Mutating a nanobody against ribosomal protein eL38

A lone arginine stands among the lysines and leucines of this site on eL38, a protein of the large ribosomal subunit. It projects from one of two helices that, with a proline-bearing loop, made up the surface facing a 119-residue nanobody.

Target sequence: MFQPRSPRLVAMPRKIEEIKDFLLTARRKDAKSVKIKKNKDNVKFKVRCSRYLYTLVITDKEKAEKLKQSLPPGLAVKELK

Starting nanobody: QVQLVESGGGLVQAGGSLRLSCAASGSIASFSIVGWYRQAPGKQRELVAAIYIIGFIDYADSVKGRFTISRDNAKNTVYLQMNSLKPGDTAVYYCNLIRRRDGRSTEYWGQGTQVTVSS

In silico complex, binder last:
Amino acid sequence: MFQPRSPRLVAMPRKIEEIKDFLLTARRKDAKSVKIKKNKDNVKFKVRCSRYLYTLVITDKEKAEKLKQSLPPGLAVKELK
Amino acid sequence: QVQLVESGGGLVQAGGSLRLSCAASGSIASFSIVGWYRQAPGKQRELVAAIYIIGFIDYADSVKGRFTISRDNAKNTVYLQMNSLKPGDTAVYYCNLIRRRDGRSTEYWGQGTQVTVSS
């Protein structure tokens, strides 16, 4: 059985667990846009970069509003219905 | 409108310290991002440090461990403590506040304060 150094660790869905990491990802030069979807029990933030879509899930509505305000200036933001 | 006045710049020897202050003419508590930028002659303006309303604090790699950003909402003031200064820190330092609400974004900039670090 062959195990090359990287391919078996194929990209999992790009879920981000921490707000800090989401903000750093949104600040990348290849970040194109952020989509925000408010669900009943959470708010999902998705940052589209050149290769991947990175997702952060927040359950605290006040914290989600503060995160929206904390997105990089000039980054396109779309709030989904 | 909010006016910003920076102070605390000056000439200092390498290894020294300075504390910059940015006094705002109104409340800073609701600003989405408060921070410091710097610009050296012939270079692009760069972020030094920022406090985000979510609580995240960002530092440029070149100043981590040496500079500390803080804020005092009661005094409507943002600070930058600069320790272990190097000649490469020589620049004009600008206070920047960003307010975001109702889908609008407004930026406020100070006039800048010169920091000169001699070798």

Structures and outcomes alike were computed rather than measured, with each mutation's effect inferred from the predicted interface. Numbering runs sequentially along each chain and follows no antibody scheme. Each trial began from the best design so far, called the parent.

In the starting model, the nanobody's CDR2 lay across the helices, with I54 reaching both and F56 resting against the target's K20, L23 and L24. The target's arginine, R27, was met by the nanobody's Y52 and D58. CDR1 and CDR3 covered the end of the second helix and the following loop, from the target's Q69 to P73.

In trial 1, engineering I53->T into the parent greatly loosened predicted binding. This CDR2 isoleucine had leaned on the target's K66, and with threonine the nanobody could not be placed reliably. Lysine has a long hydrocarbon stem beneath its charge, and a shorter, polar side chain probably covered that stem poorly.

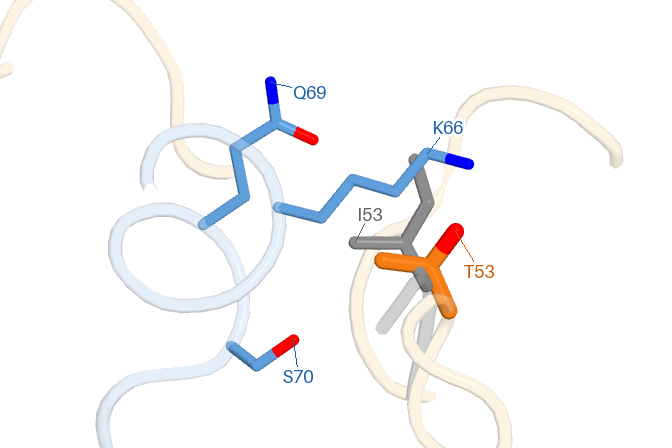
I53->T, with the old side chain in gray, the new one in orange and the target's K66, Q69 and S70 in blue. Throughout, dashed lines are the polar contacts of just the one model drawn; some don't hold up in repeat predictions, and the text doesn't count them.

In trial 2, predicted affinity after S32->K stood far below the parent's. The CDR1 serine had sat against the target's Q69 and hydrogen-bonded to it, whereas the variant had no convincing binding mode. Lysine may simply have been too long for such a close approach.

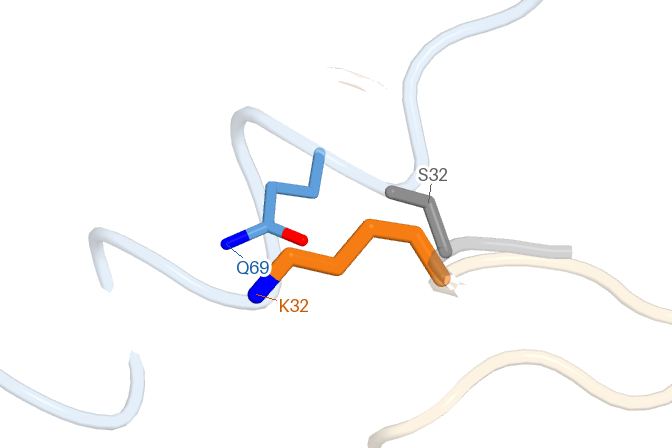
S32->K laid onto the parent's pose, beside the target's Q69.

In trial 3, I54->L within CDR2 strongly disfavored modelled binding. The isoleucine had nestled among the target's I19, K63, K66, L67 and S70, with a backbone hydrogen bond to S70. Leucine gave no dependable complex despite being equally large and similarly hydrophobic. Its branch lies one carbon farther from the backbone, which suggests that this spot between the helices was sensitive to shape.

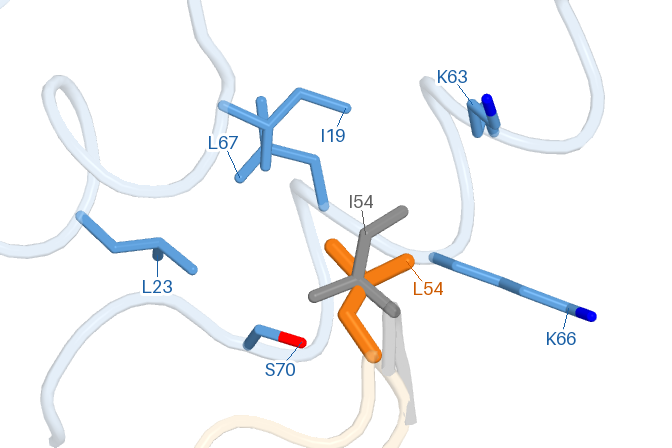
I54->L among the target's I19, L23, K63, K66, L67 and S70.

Trial 4 introduced R100->I, and the nanobody was predicted to bind much less readily. From CDR3, the arginine had lain against the target's Q69 and hydrogen-bonded to the backbone of Q69, L71 and P72. Carbonyls left exposed at the end of a helix are natural partners for arginine. An isoleucine side chain cannot donate to them, which may be why the variant's placement became uncertain.

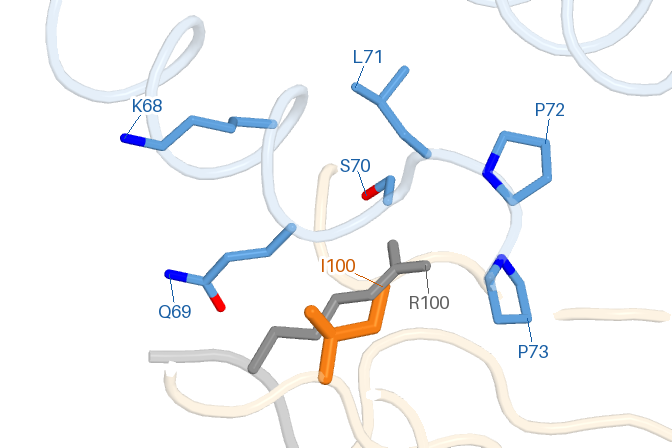
R100->I beside the target's K68 through P73.

In trial 5, building S32->Y, I54->T and E107->I into the parent sharply weakened predicted binding. The nanobody's S32 had bonded to the target's Q69, its I54 had sat between the helices, and its E107, in CDR3, had only grazed the target's P73. No trustworthy complex emerged. Bulk at 32 and polarity at 54 were both plausible causes, but the mutations could not be separated.

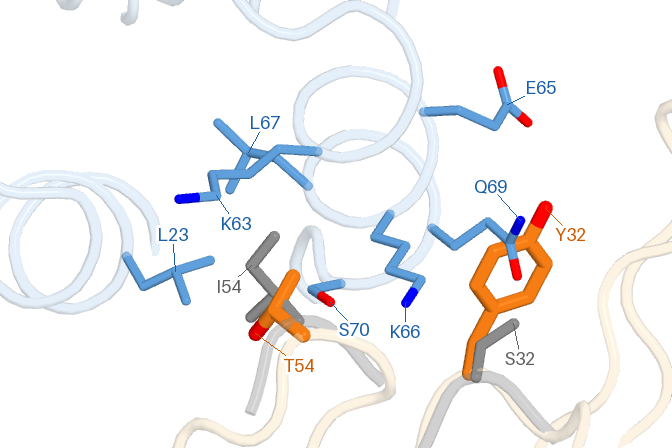
I54->T and S32->Y laid onto the parent's pose, near target residues including K66, L67, Q69 and S70.

In trial 6, computed affinity after I54->Y fell far below the parent's. The isoleucine's fit against the target's I19 and L67 gave way to an unresolved arrangement. An aromatic ring was probably too large for a space that had not accepted even leucine.

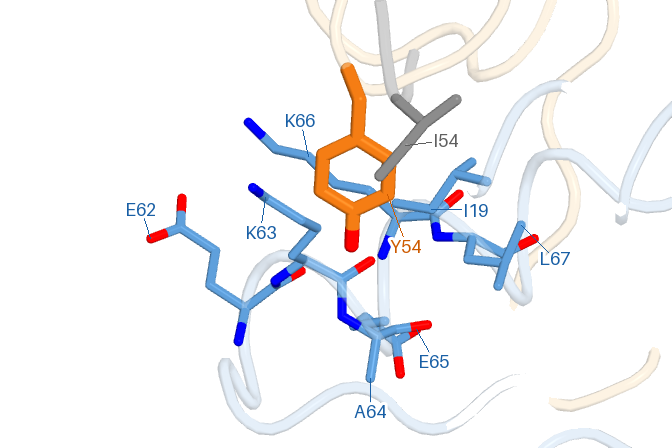
I54->Y superimposed on the parent's pose, with the target's I19 and E62 through L67.

In trial 7, S32->A, I53->W and D58->T, spread over CDR1 and CDR2, heavily disfavored predicted binding. Together they removed the hydroxyl that had bonded to the target's Q69, enlarged the side chain facing its K66 and took away the charge paired with its R27. With no reliable structure for the variant, any of them could have been responsible.

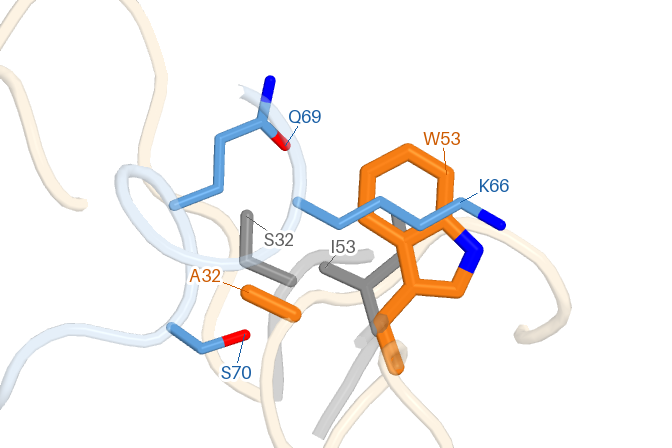
I53->W and S32->A with the target's K66, Q69 and S70.

Trial 8 made D58->A, and the nanobody was expected to bind less readily. The CDR2 aspartate had formed a salt bridge with the target's R27, while alanine made no lasting contact. The nanobody's I54 also lost touch with the target's K63. The complex still formed in the model, so the charge pair seemed to strengthen an interface that could persist without it.

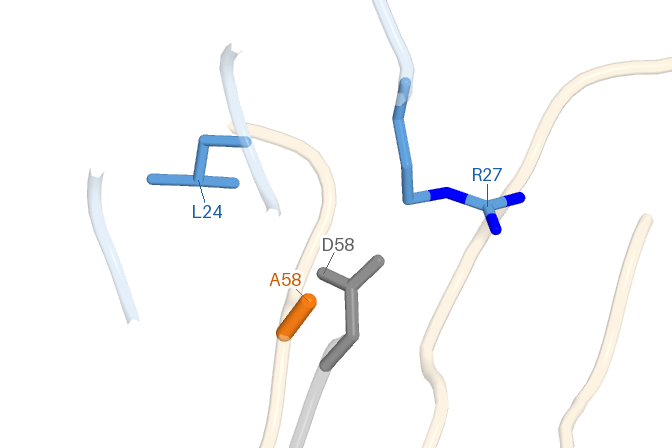
D58->A opposite the target's L24 and R27.

In trial 9, D58->E, engineered into the parent, tightened predicted binding. Glutamate kept the salt bridge to the target's R27. Elsewhere, the nanobody's I53 gained contact with the target's Q69, and its R100 gave up the hydrogen bond to the backbone of the target's P72. The extra methylene may have let the charges meet more comfortably, with small adjustments across the interface. This variant became the parent.

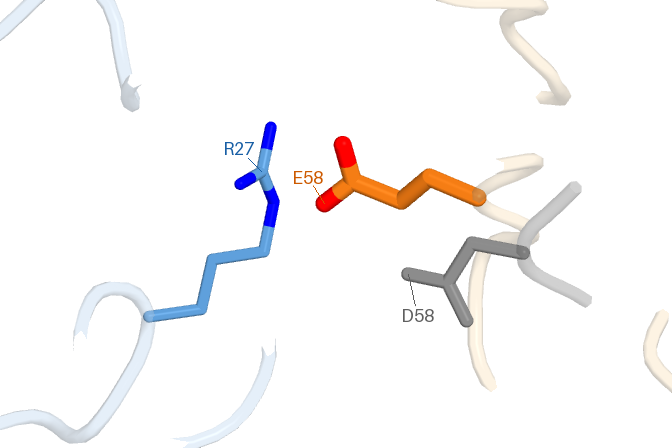
D58->E opposite the target's R27.

In trial 10, modelled affinity after I33->Q, I53->M and I54->S stood far below the new parent's. In that parent, I33 of CDR1 only brushed the target's Q69, I53 lay against the target's K66 and Q69, and I54 spanned the helices. The variant found no settled position. Losing hydrophobic bulk at 54 was a reasonable suspect, though it was not tested alone.

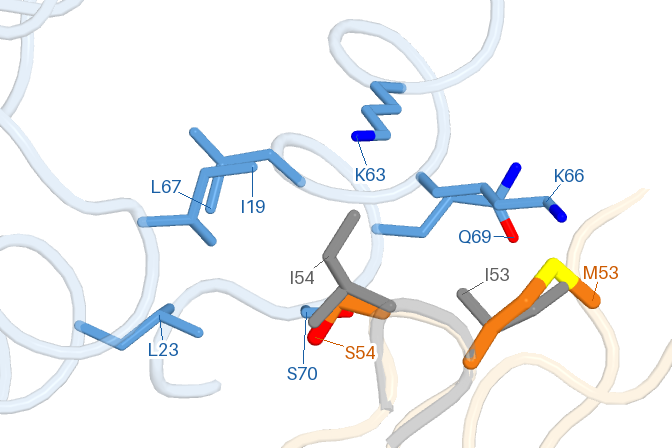
I54->S and I53->M laid onto the parent's pose, near target residues including I19, K66, L67 and Q69.

In trial 11, I54->V in CDR2, together with I98->V and S105->A in CDR3, favored predicted binding. The nanobody's V54 no longer reached the target's K63 but kept I19, K66, L67 and S70, including the backbone hydrogen bond. Valine shares isoleucine's branch at the beta carbon, which may explain why it was accommodated where leucine was not. Threonine has that branch too, but is polar. In CDR3, V98 and A105 both rested against the target's P73, whereas neither I98 nor S105 had held a steady contact in the parent. Small hydrophobic groups are a good match for a proline ring.

The neighbors shifted as well. The nanobody's S32 moved its hydrogen bond to the backbone of the target's Q69, while its I33 and Y52 gained contact with the target's S70 and L23, respectively. The target's Q69 lost its contact with I53 and its backbone bond to R100. No single mutation could be credited, and all three were carried forward with E58 as the new parent.

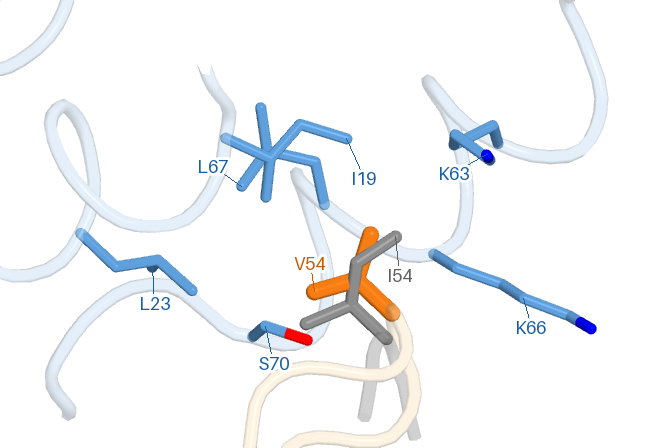
I54->V among the target's I19, L23, K63, K66, L67 and S70.

Trial 12 combined Y52->D, E58->V and A105->Y, and the nanobody was predicted to bind far less readily. The mutations removed a ring lying against the target's L23 and S70, removed the acid paired with its R27, and put a large side chain where alanine had met its P73. The resulting model was too uncertain to apportion the loss.

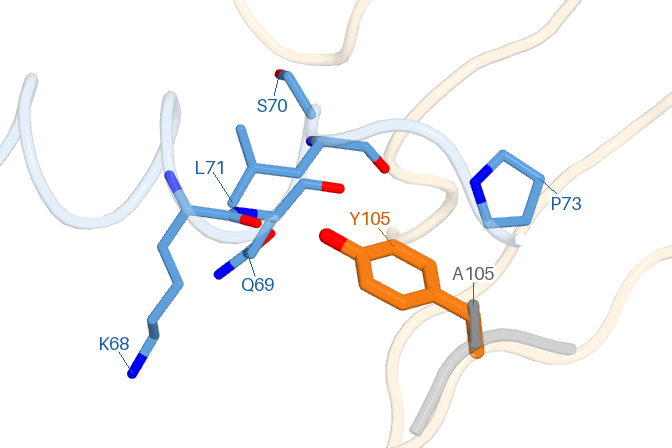
A105->Y laid onto the parent's pose, with the target's K68 through L71 and P73.

In trial 13, putting V98->W into the parent greatly loosened computed binding. Tryptophan still touched the target's P73, as valine had, but the nanobody's I33, E58 and R100 lost their packing against the target's S70, L24 and Q69, respectively. The large ring probably propped the surfaces apart, keeping its own contact at the expense of others.

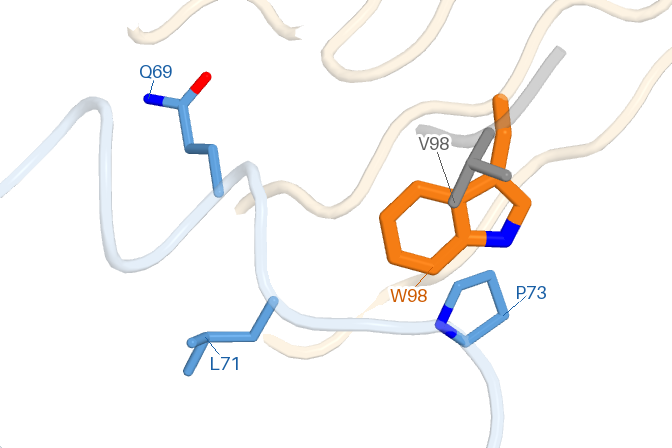
V98->W beside the target's Q69, L71 and P73.

In trial 14, predicted affinity after Y52->I, F56->Q and R100->T lay far below the parent's. The two CDR2 rings had between them covered the target's K20, L23, L24 and S70, and the arginine had bonded to the backbone of the target's L71 and P72. No credible complex remained. That agreed with the earlier loss of R100, but left the separate importance of F56 unknown.

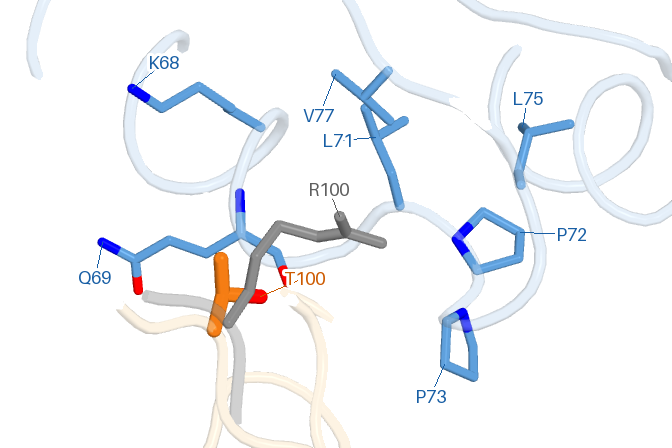
R100->T superimposed on the parent's pose, near target residues including Q69, L71, P72 and P73.

In trial 15, E58->T within CDR2 strongly disfavored modelled binding. Glutamate had both paired with the target's R27 and lain along its L24, whereas threonine only skimmed L24. The nanobody's framework residue L47 came against the target's R27, evidently without compensating. As with alanine earlier, the likely cost was the missing negative charge, here along with lost reach.

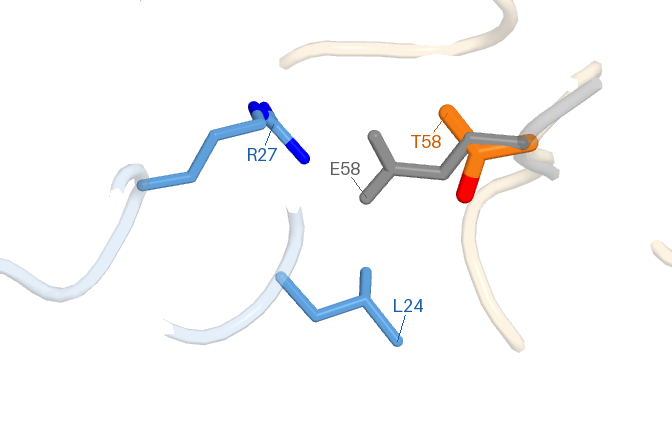
E58->T opposite the target's L24 and R27.

Trial 16 brought in I53->Y, V54->Q and E107->F, and the nanobody was expected to bind much less readily. The original residues had contacted, in turn, the target's K66, the patch around its I19 and L67, and its P73. The variant could not be positioned with any assurance. A long, polar glutamine seemed ill suited to position 54, although either new ring might also have crowded the interface.

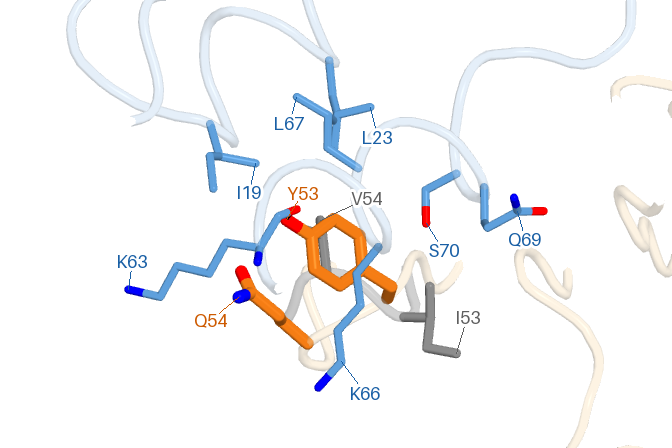
I53->Y and V54->Q near target residues including I19, K66, L67 and S70.

In trial 17, Y52->D, engineered alone into the parent, severely weakened predicted binding. The tyrosine had covered the target's L23 and S70, and aspartate left no well-defined complex. A short, charged side chain was presumably a poor substitute beside a leucine, even with the target's R27 nearby. This mutation could by itself have accounted for a large loss in trial 12, though that did not clear its companions.

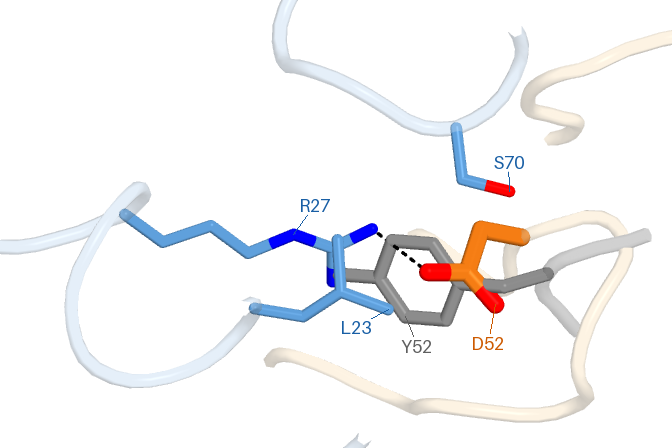
Y52->D with the target's L23, R27 and S70.

In trial 18, predicted affinity after I53->L stood about level with the parent's. Leucine retained the contact with the target's K66, added one with Q69 and made a backbone hydrogen bond to S70. The contacts did not explain why these additions brought no clear gain. Set beside the threonine result, this suggested that position 53 depended more on hydrophobic character than on exact shape. The parent was kept.

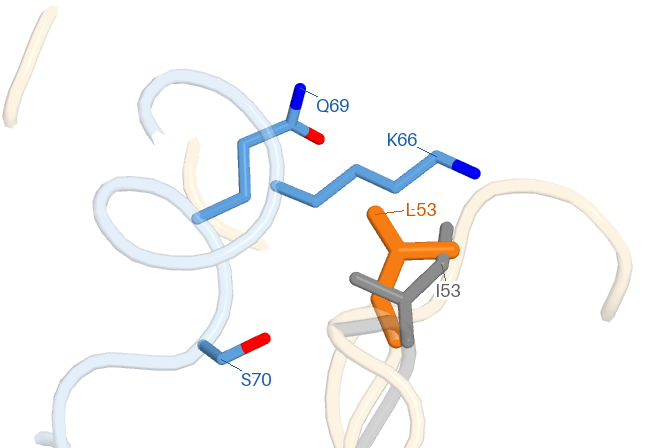
I53->L beside the target's K66, Q69 and S70.

The best design overall came from trial 11 and carried I54->V, D58->E, I98->V and S105->A. Its predicted binding was far better than the starting nanobody's, although confidence in the modelled interface was only moderate.

Final nanobody: QVQLVESGGGLVQAGGSLRLSCAASGSIASFSIVGWYRQAPGKQRELVAAIYIVGFIEYADSVKGRFTISRDNAKNTVYLQMNSLKPGDTAVYYCNLVRRRDGRATEYWGQGTQVTVSS

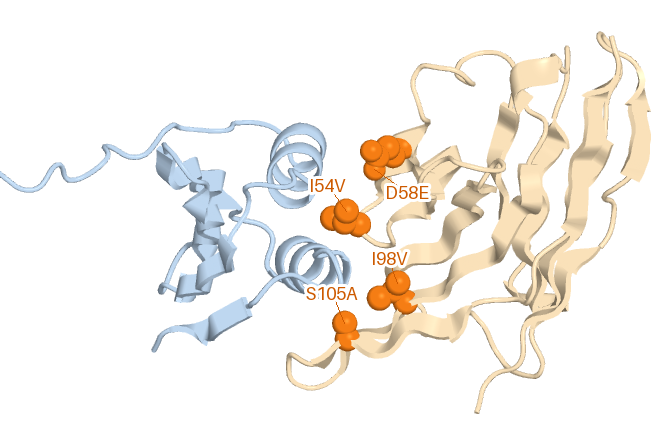
The whole final complex, with the target in pale blue, the nanobody in pale orange and the side chains that differ from the start as orange spheres.

Against this target, the predictions favor a hydrophobic CDR2 laid across the two helices. At the nanobody's position 54 they favor a compact, nonpolar, beta-branched residue, valine or isoleucine, and at 53 isoleucine or leucine along the target's K66. They support keeping Y52 over the target's L23, with F56 alongside it, though F56 was never changed alone. Position 58 does best with an acid, preferably glutamate, to pair with the target's R27.

Toward the target's loop, the predictions favor keeping the nanobody's R100 to bond with exposed backbone and its small S32 beside the target's Q69. Small hydrophobic residues at 98 and 105 appear to suit the target's P73, although they were gained only as part of a group. The changes to avoid, on this computed evidence, are leucine or an aromatic ring at 54, aspartate at 52, threonine at 53, long or bulky side chains at 32 and 98, and loss of the acid at 58 or the arginine at 100. Polar residues at 54 also look unfavorable, but were seen only alongside other mutations.